Researcher: Which surface of the target does the binder cover?

Modeller: A helix and the neighbouring strands and loops of an HTH hxlR-type domain-containing protein from Sphingomonadales. All structures and outcomes here are computed, with no binding measurements behind them.

Researcher: The target sequence is: MKTYQPSRSPCPIGRAARVLGDRWVLLILREAFFGAERFEDFIEPLGINRAALTSRLAILQEAGLMVREPPEGKRARYMLTERAKALTPMYREMADWGAQHLFGEDEAPTDWATKVS

The starting minibinder, of 89 residues, is: GMSKEEAREVVNKLREIVKNTEDEEDLDELLIRLEITALRYDGEAAEKIQRIADNGSLTSKEVLYKVLDLLENYPDVVEQYYETYMKNQ

Computed backbone of the complex, before any changes:
Amino acid sequence: MKTYQPSRSPCPIGRAARVLGDRWVLLILREAFFGAERFEDFIEPLGINRAALTSRLAILQEAGLMVREPPEGKRARYMLTERAKALTPMYREMADWGAQHLFGEDEAPTDWATKVS
Amino acid sequence: GMSKEEAREVVNKLREIVKNTEDEEDLDELLIRLEITALRYDGEAAEKIQRIADNGSLTSKEVLYKVLDLLENYPDVVEQYYETYMKNQ
């Protein structure tokens, strides 16, 4: 059996997509940028089921985008790493594009930029 | 490495742990540990775990039992889980 490895694509977008190309991963990271840290902080706004969240938290930890504090035991917090914080410009561009192209005339997008610290 | 028979014994012990665990945070941690181990040692297993986890009609215990059933076919993953989390406890 082969050991799991991240993408070996020579294309940087291909490598990024291996990690980020899941809608739940993108939205979990968005909530973390908004301050979510505890398991329930992700469940409530996303409506994601617990096992699906757990699976993505495992992926995010293995990708070096989140760390669990404490490493073991109760009351875990899932914290963004510096690698994950480097995604801020990408999220800003995604929010701008979504606001420009995916909203109707009588809809108002949330100001994503004022919520990211 | 670990034989299929040895892996089944470990999986059966994990089934008993799941049966006797009611705290959702403990069940979450068990699933996280299993998936991290699979991500490190067998990406096929990890992908199958994710599909089980995405079934929104399953309870935490139901997901774990299905994952454990799956892992009987991945003795290398079971061995690494045992070495990391169970040996020496």
């Amino acid at each position: 059996m082969k050991t799991y490895q991240p993408s070996r694509s020579p294309c940087p977008i291909g490598r990024a997509a291996r990690v980020l190309g899941d809608r739940w991963v993108l939205l979990i990271l968005r909530e973390a940028f908004f301050g979510a840290e505890r398991f329930e902080d992700f469940i409530e706004p996303l409506g994601i089921n617990r096992a699906a969240l757990t699976s993505r938290l495992a992926i995010l930890q293995e990708a070096g985008l989140m760390v669990r504090e404490p490493p073991e035991g109760k009351r875990a917090r899932y914290m963004l790493t510096e690698r994950a914080k480097a995604l801020t410009p990408m999220y800003r561009e995604m929010a701008d594009w979504g606001a420009q192209h995916l909203f109707g005339e009588d809809e108002a997008p949330t100001d994503w930029a004022t919520k990211v610290s | 490495g670990m034989s299929k028979e040895e892996a089944r014994e470990v999986v059966n012990k994990l089934r008993e742990i799941v049966k006797n665990t009611e705290d959702e945070e403990d069940l979450d941690e068990l699933l996280i540990r299993l998936e991290i181990t699979a991500l490190r040692y067998d990406g096929e297993a990890a992908e199958k775990i994710q599909r089980i986890a995405d079934n929104g009609s399953l309870t935490s215990k139901e997901v774990l039992y299905k994952v454990l059933d799956l892992l009987e076919n991945y003795p290398d993953v079971v061995e690494q889980y045992y070495e990391t989390y169970m040996k020496n406890q």

Each variant builds on the incumbent, the best design so far. What do L31F, L39V and D76T together do to complex formation?

Modeller: It is predicted to be strongly disfavoured. Binder L31 originally rests on target A51 and T54, and L39 on target Y4, A58, I59 and E62, while D76 has no stable partner. The variant cannot be placed reliably, and no single substitution can be blamed.

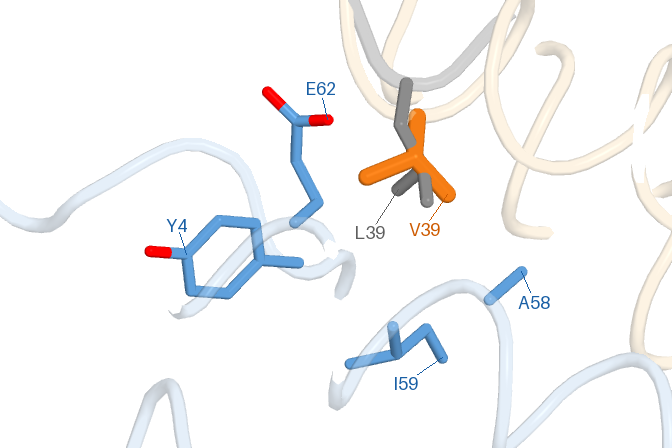
L39V near target Y4, A58, I59 and E62, with the old side chain gray, the new one orange and target residues blue. Only one of the repeated predictions is pictured each time, with dashes for its possible hydrogen bonds; the text counts only contacts that most of the models share.

Researcher: Which binds more tightly, the E24W variant or the incumbent?

Modeller: The incumbent, by prediction. Tryptophan lies against target R50 but gives up glutamate's salt bridge to it, a plausible cost. Binder E25 also loses its hydrogen bond to the backbone of target A76.

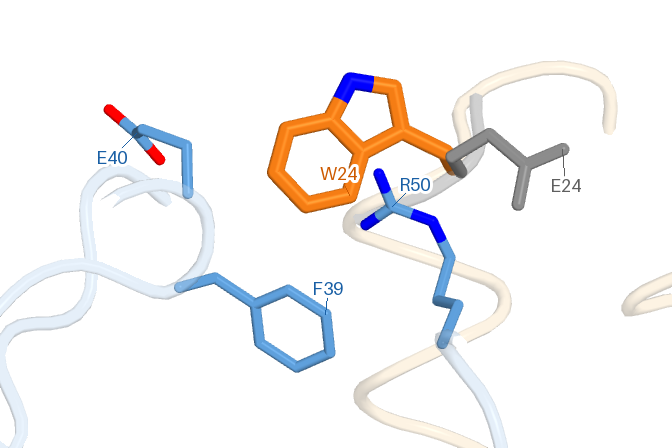
E24W beside target F39, E40 and R50.

Researcher: Is A53Y positive, negative or null for affinity?

Modeller: Strongly negative, in the prediction. A53, in binder helix 3, touches target A51 and shares a backbone hydrogen bond with target A52. So close an approach may leave little room for a ring, though no dependable bound arrangement emerges to show it.

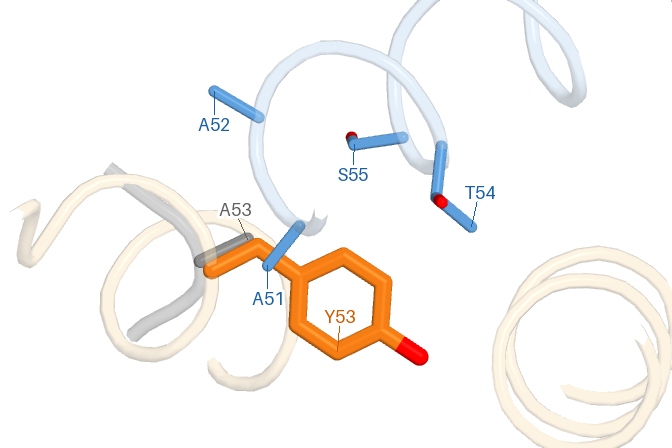
A53Y beside target A51, A52, T54 and S55.

Researcher: Does I32F weaken the interaction?

Modeller: No, it is predicted to tighten, and I32F is carried forward. In binder helix 2, isoleucine meets target T54 and Y78, whereas phenylalanine spans T54, L57, A58 and R68. The flat ring probably covers this patch more fully. Binder Y85 also gains contact with target E72.

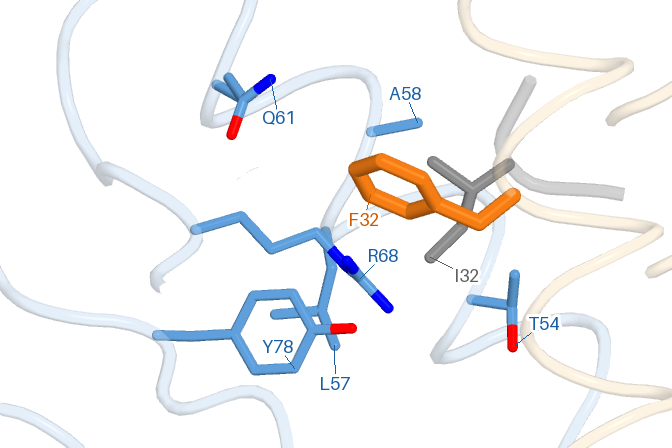
I32F among target T54, L57, A58, R68 and Y78.

Researcher: What should S60Q do to complex formation?

Modeller: It is predicted to be heavily disfavoured. Serine, in binder helix 4, only grazes target R50, while glutamine contacts target A51 and hydrogen-bonds to its backbone. Binder E25 loses its bond to the backbone of target R75, but the contacts hardly explain so large a drop.

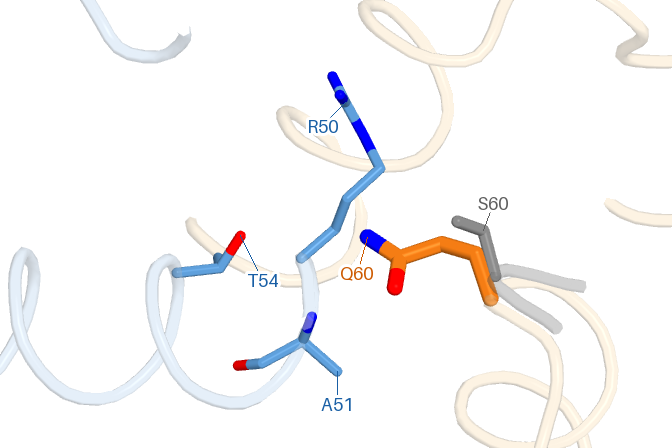
S60Q near target R50, A51 and T54.

Researcher: Which binds more tightly, the incumbent or a variant with E24L, R33Q and T37S?

Modeller: The variant is predicted to, and becomes the incumbent. Leucine stays against target R50 without the salt bridge, binder position 33 still skims target E72, and 37 has no lasting contact. Binder F32 trades target T54 for Q61 and Y78. The gain cannot be assigned to any one substitution.

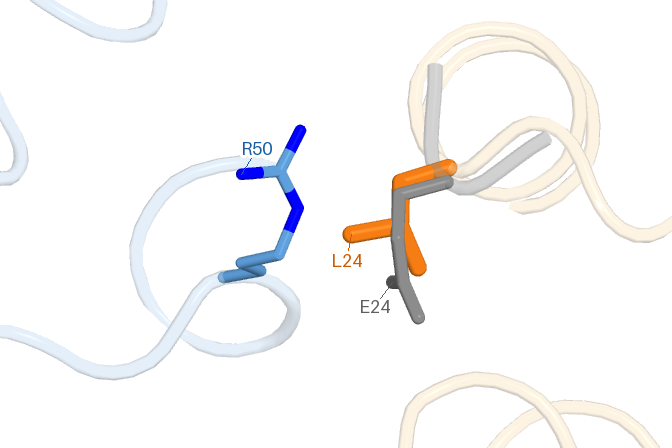
E24L beside target R50.

Researcher: How does E25D rate for affinity?

Modeller: Negative, as modelled. Glutamate lies along target K74 and bonds to the R75 backbone. The shorter aspartate loses that bond and forms salt bridges with target R50 and R75, but approaches target E40. Repulsion between the acids may help outweigh the new bridges.

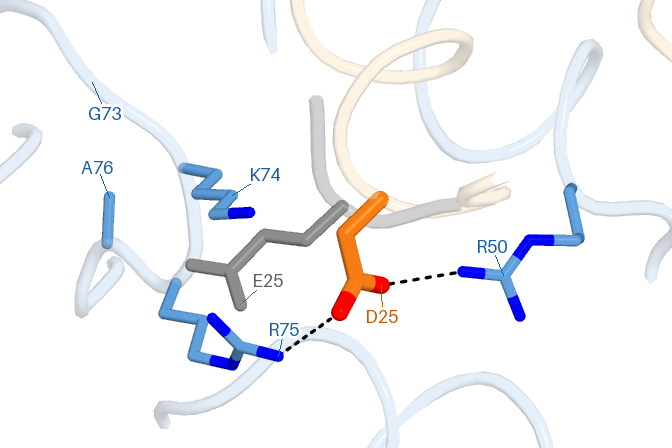
E25D near target R50, K74 and R75.

Researcher: Does E35M weaken the interaction?

Modeller: No, tighter binding is predicted, and E35M is kept. Methionine gives up a hydrogen bond to target S55, keeps touching S55 and A58, and reaches I59. A flexible, nonpolar chain seems to suit this face of the target helix better than an acid.

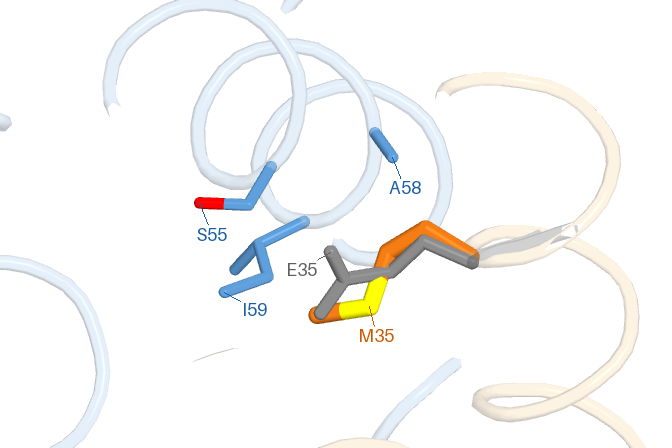
E35M against target S55, A58 and I59.

Researcher: How would L31M, M35A and A53Y affect complex formation?

Modeller: They are predicted to disfavour it. Binder M31 keeps leucine's partners, and Y53 adds target S55 and a backbone bond to A52. Binder A35 lets go of target S55 and I59 and scarcely reaches A58. That lost packing may contribute, though its effect is not isolated.

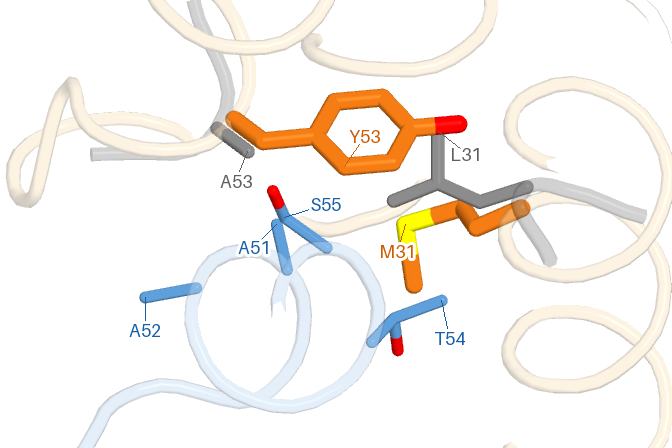
A53Y and L31M near target A51, A52, T54 and S55.

Researcher: Between A53L and the incumbent, which holds the target more tightly?

Modeller: The incumbent, by a wide predicted margin. Leucine keeps target A51 and adds S55 and a backbone bond to A52, while binder M35 loses target S55. The larger side chain may disturb how the neighbouring helix sits.

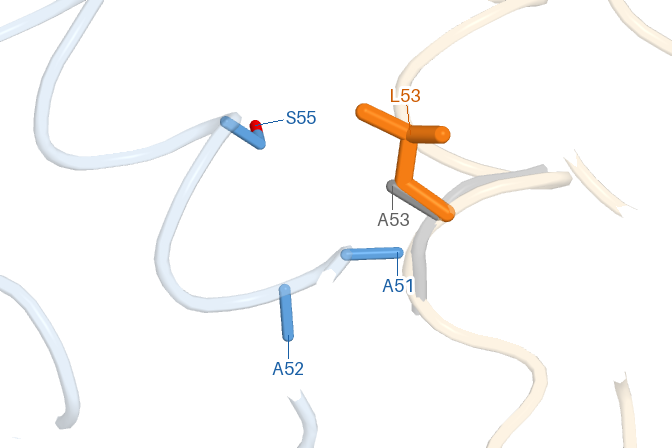
A53L beside target A51, A52 and S55.

Researcher: Is Y85K positive, negative or null for affinity?

Modeller: Null is the expectation, so tyrosine stays. In binder helix 5, packing against target E72 becomes a salt bridge. Binder Q33 gains a bond to the target P71 backbone while binder F32 and I36 lose some packing, so the changes may cancel.

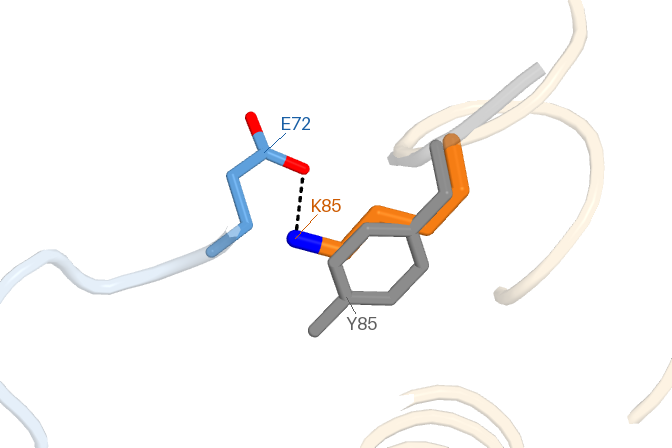
Y85K beside target E72.

Researcher: Do E29H, F32I and A53F weaken the interaction?

Modeller: Yes, severely, by prediction. Histidine replaces the salt bridge to target R68 with a hydrogen bond, and isoleucine falls short of target Q61 and R68. Binder F53 reaches target S55 as binder M35 loses target S55 and I59. Any of these could contribute.

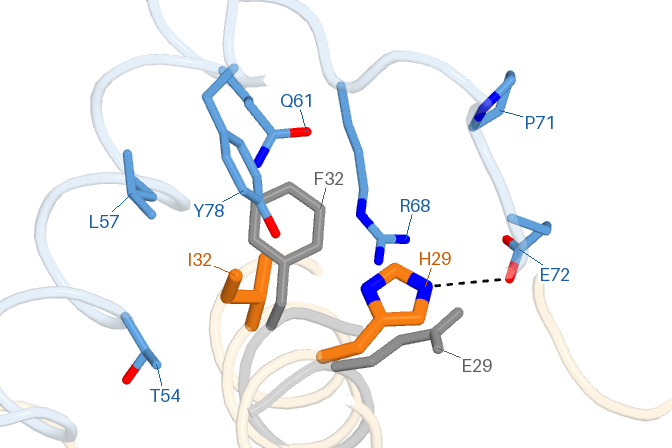
F32I and E29H near target T54, L57, Q61, R68, E72 and Y78.

Researcher: What does D23T do to complex formation?

Modeller: It is predicted to leave it about the same, and aspartate stays. This binder loop position goes from a salt bridge with target K74 to a glancing touch. The bridge seems dispensable, perhaps because binder D26 also pairs with that lysine.

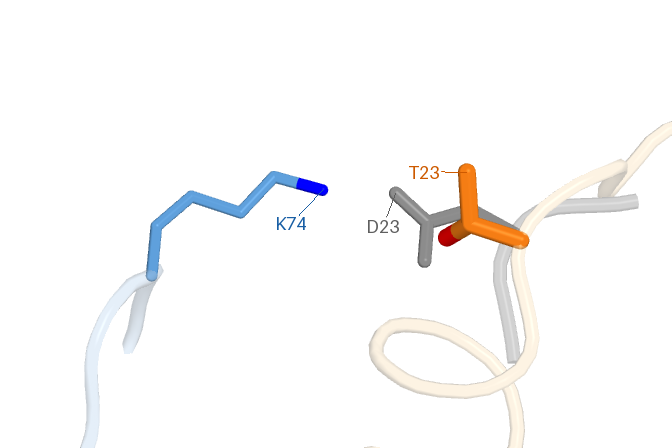
D23T beside target K74.

Researcher: Which binds more tightly, F32W or the incumbent?

Modeller: The incumbent is expected to. Tryptophan retains target T54, A58, Q61 and R68 but loses L57 and Y78, and binder I36 slips off target Q61. The bigger ring probably cannot settle against the hydrophobic residues as phenylalanine does.

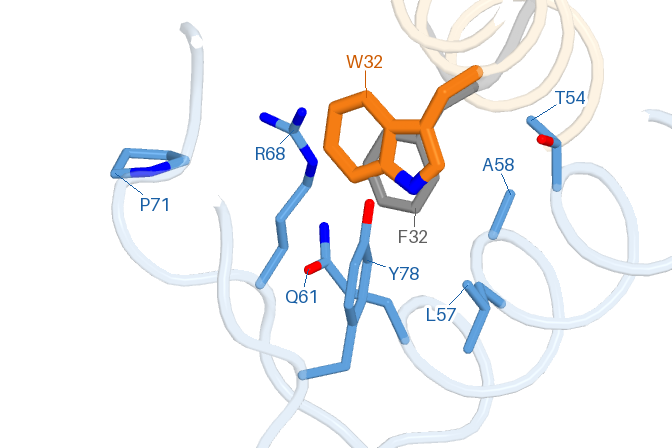
F32W among target T54, L57, A58, Q61, R68 and Y78.

Researcher: How do D28A, F32L and A53I rate for affinity?

Modeller: Negative, as computed. Alanine still touches target F39 but loses the salt bridge to R50, leucine misses target Q61 and Y78, and isoleucine adds bulk against target A51 and A52. Their individual costs cannot be separated.

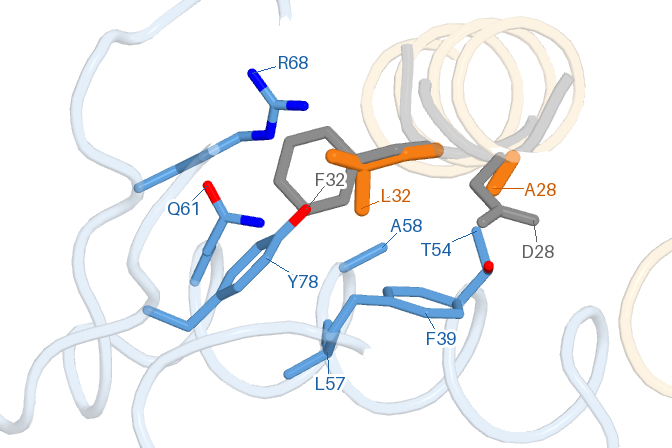
F32L and D28A near target F39, T54, L57, Q61 and Y78.

Researcher: Do E25S, E47K and A53L loosen the interaction?

Modeller: Yes, the predicted weakening is large. Serine loses the bond to the target R75 backbone, and lysine drops a faint contact with target R18. Leucine again meets target S55 as binder M35 leaves it. A53L fares very poorly alone, so it may be enough to explain this.

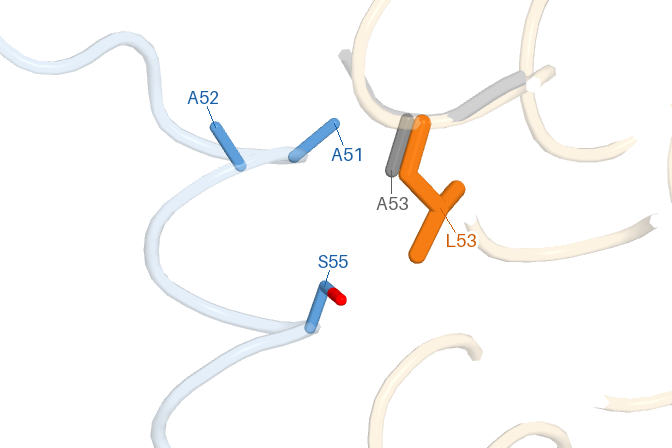
A53L near target A51, A52 and S55.

Researcher: What is expected of complex formation with L24D, F32N and R40Y?

Modeller: It is predicted to be sharply disfavoured. Aspartate only brushes target R50, asparagine exchanges the ring's broad packing for a hydrogen bond to target Q61, and tyrosine trades the salt bridge with target E62 for contact with target K2. Lost packing and charge pairing may both matter.

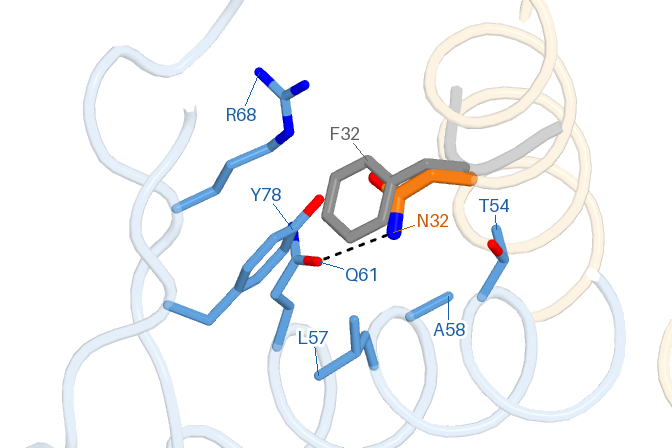
F32N among target T54, L57, A58, Q61, R68 and Y78.

Researcher: Which binds more tightly, the incumbent or a variant with D26Q, F32R and I36K?

Modeller: The incumbent, by far, in the prediction. Glutamine loses the salt bridge to target K74. Binder R32 and K36 both pair with target E72 but abandon the packing around target A58, and the arginine brings its charge close to target R68. The new bridges apparently cannot compensate.

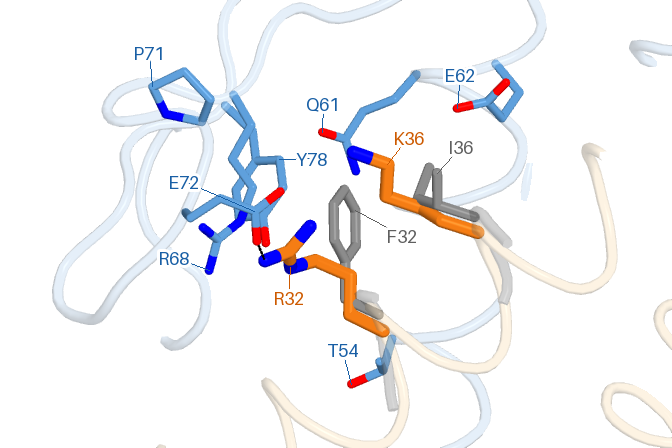
F32R and I36K near target T54, Q61, E62, R68 and E72.

Researcher: Which design is best overall?

Modeller: The one carrying E24L, I32F, R33Q, E35M and T37S, which is predicted to bind far better than the start, with a confidently modelled interface. Its sequence is: GMSKEEAREVVNKLREIVKNTEDLEDLDELLFQLMISALRYDGEAAEKIQRIADNGSLTSKEVLYKVLDLLENYPDVVEQYYETYMKNQ

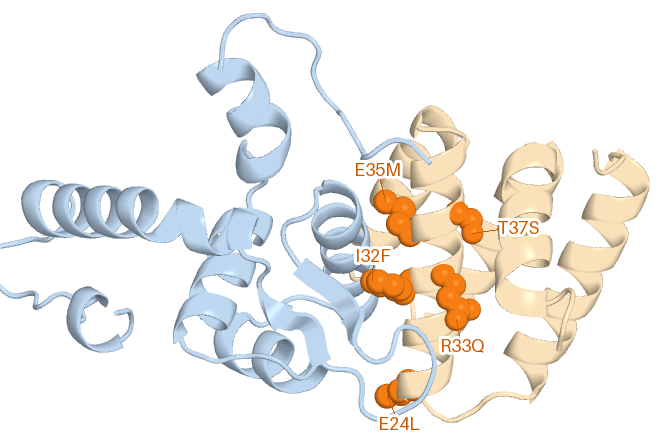
The final complex, with the target pale blue, the binder pale orange and side chains that differ from the start as orange spheres.

Researcher: What does this target want from a binder?

Modeller: The predictions favour a nonpolar face on binder helix 2. Phenylalanine at 32, reaching target L57 and Y78, and methionine at 35, reaching target I59, each help as single substitutions. Binder L31, I36 and L39 complete that face, though none is varied alone.

Around it, the favoured design pairs binder D26, D28 and E29 with target K74, R50 and R68, and binder R40 with target E62. Glutamate is preferred to aspartate at binder position 25, while 23 tolerates threonine and 85 lysine. Leucine at 24 is supported only in combination.

The predictions also favour keeping binder A53 and S60 small near target A51, since every variant enlarging either fares worse, even when it adds contacts. They argue against tryptophan at binder positions 24 and 32 and, from combined substitutions only, against polar or charged side chains at 32.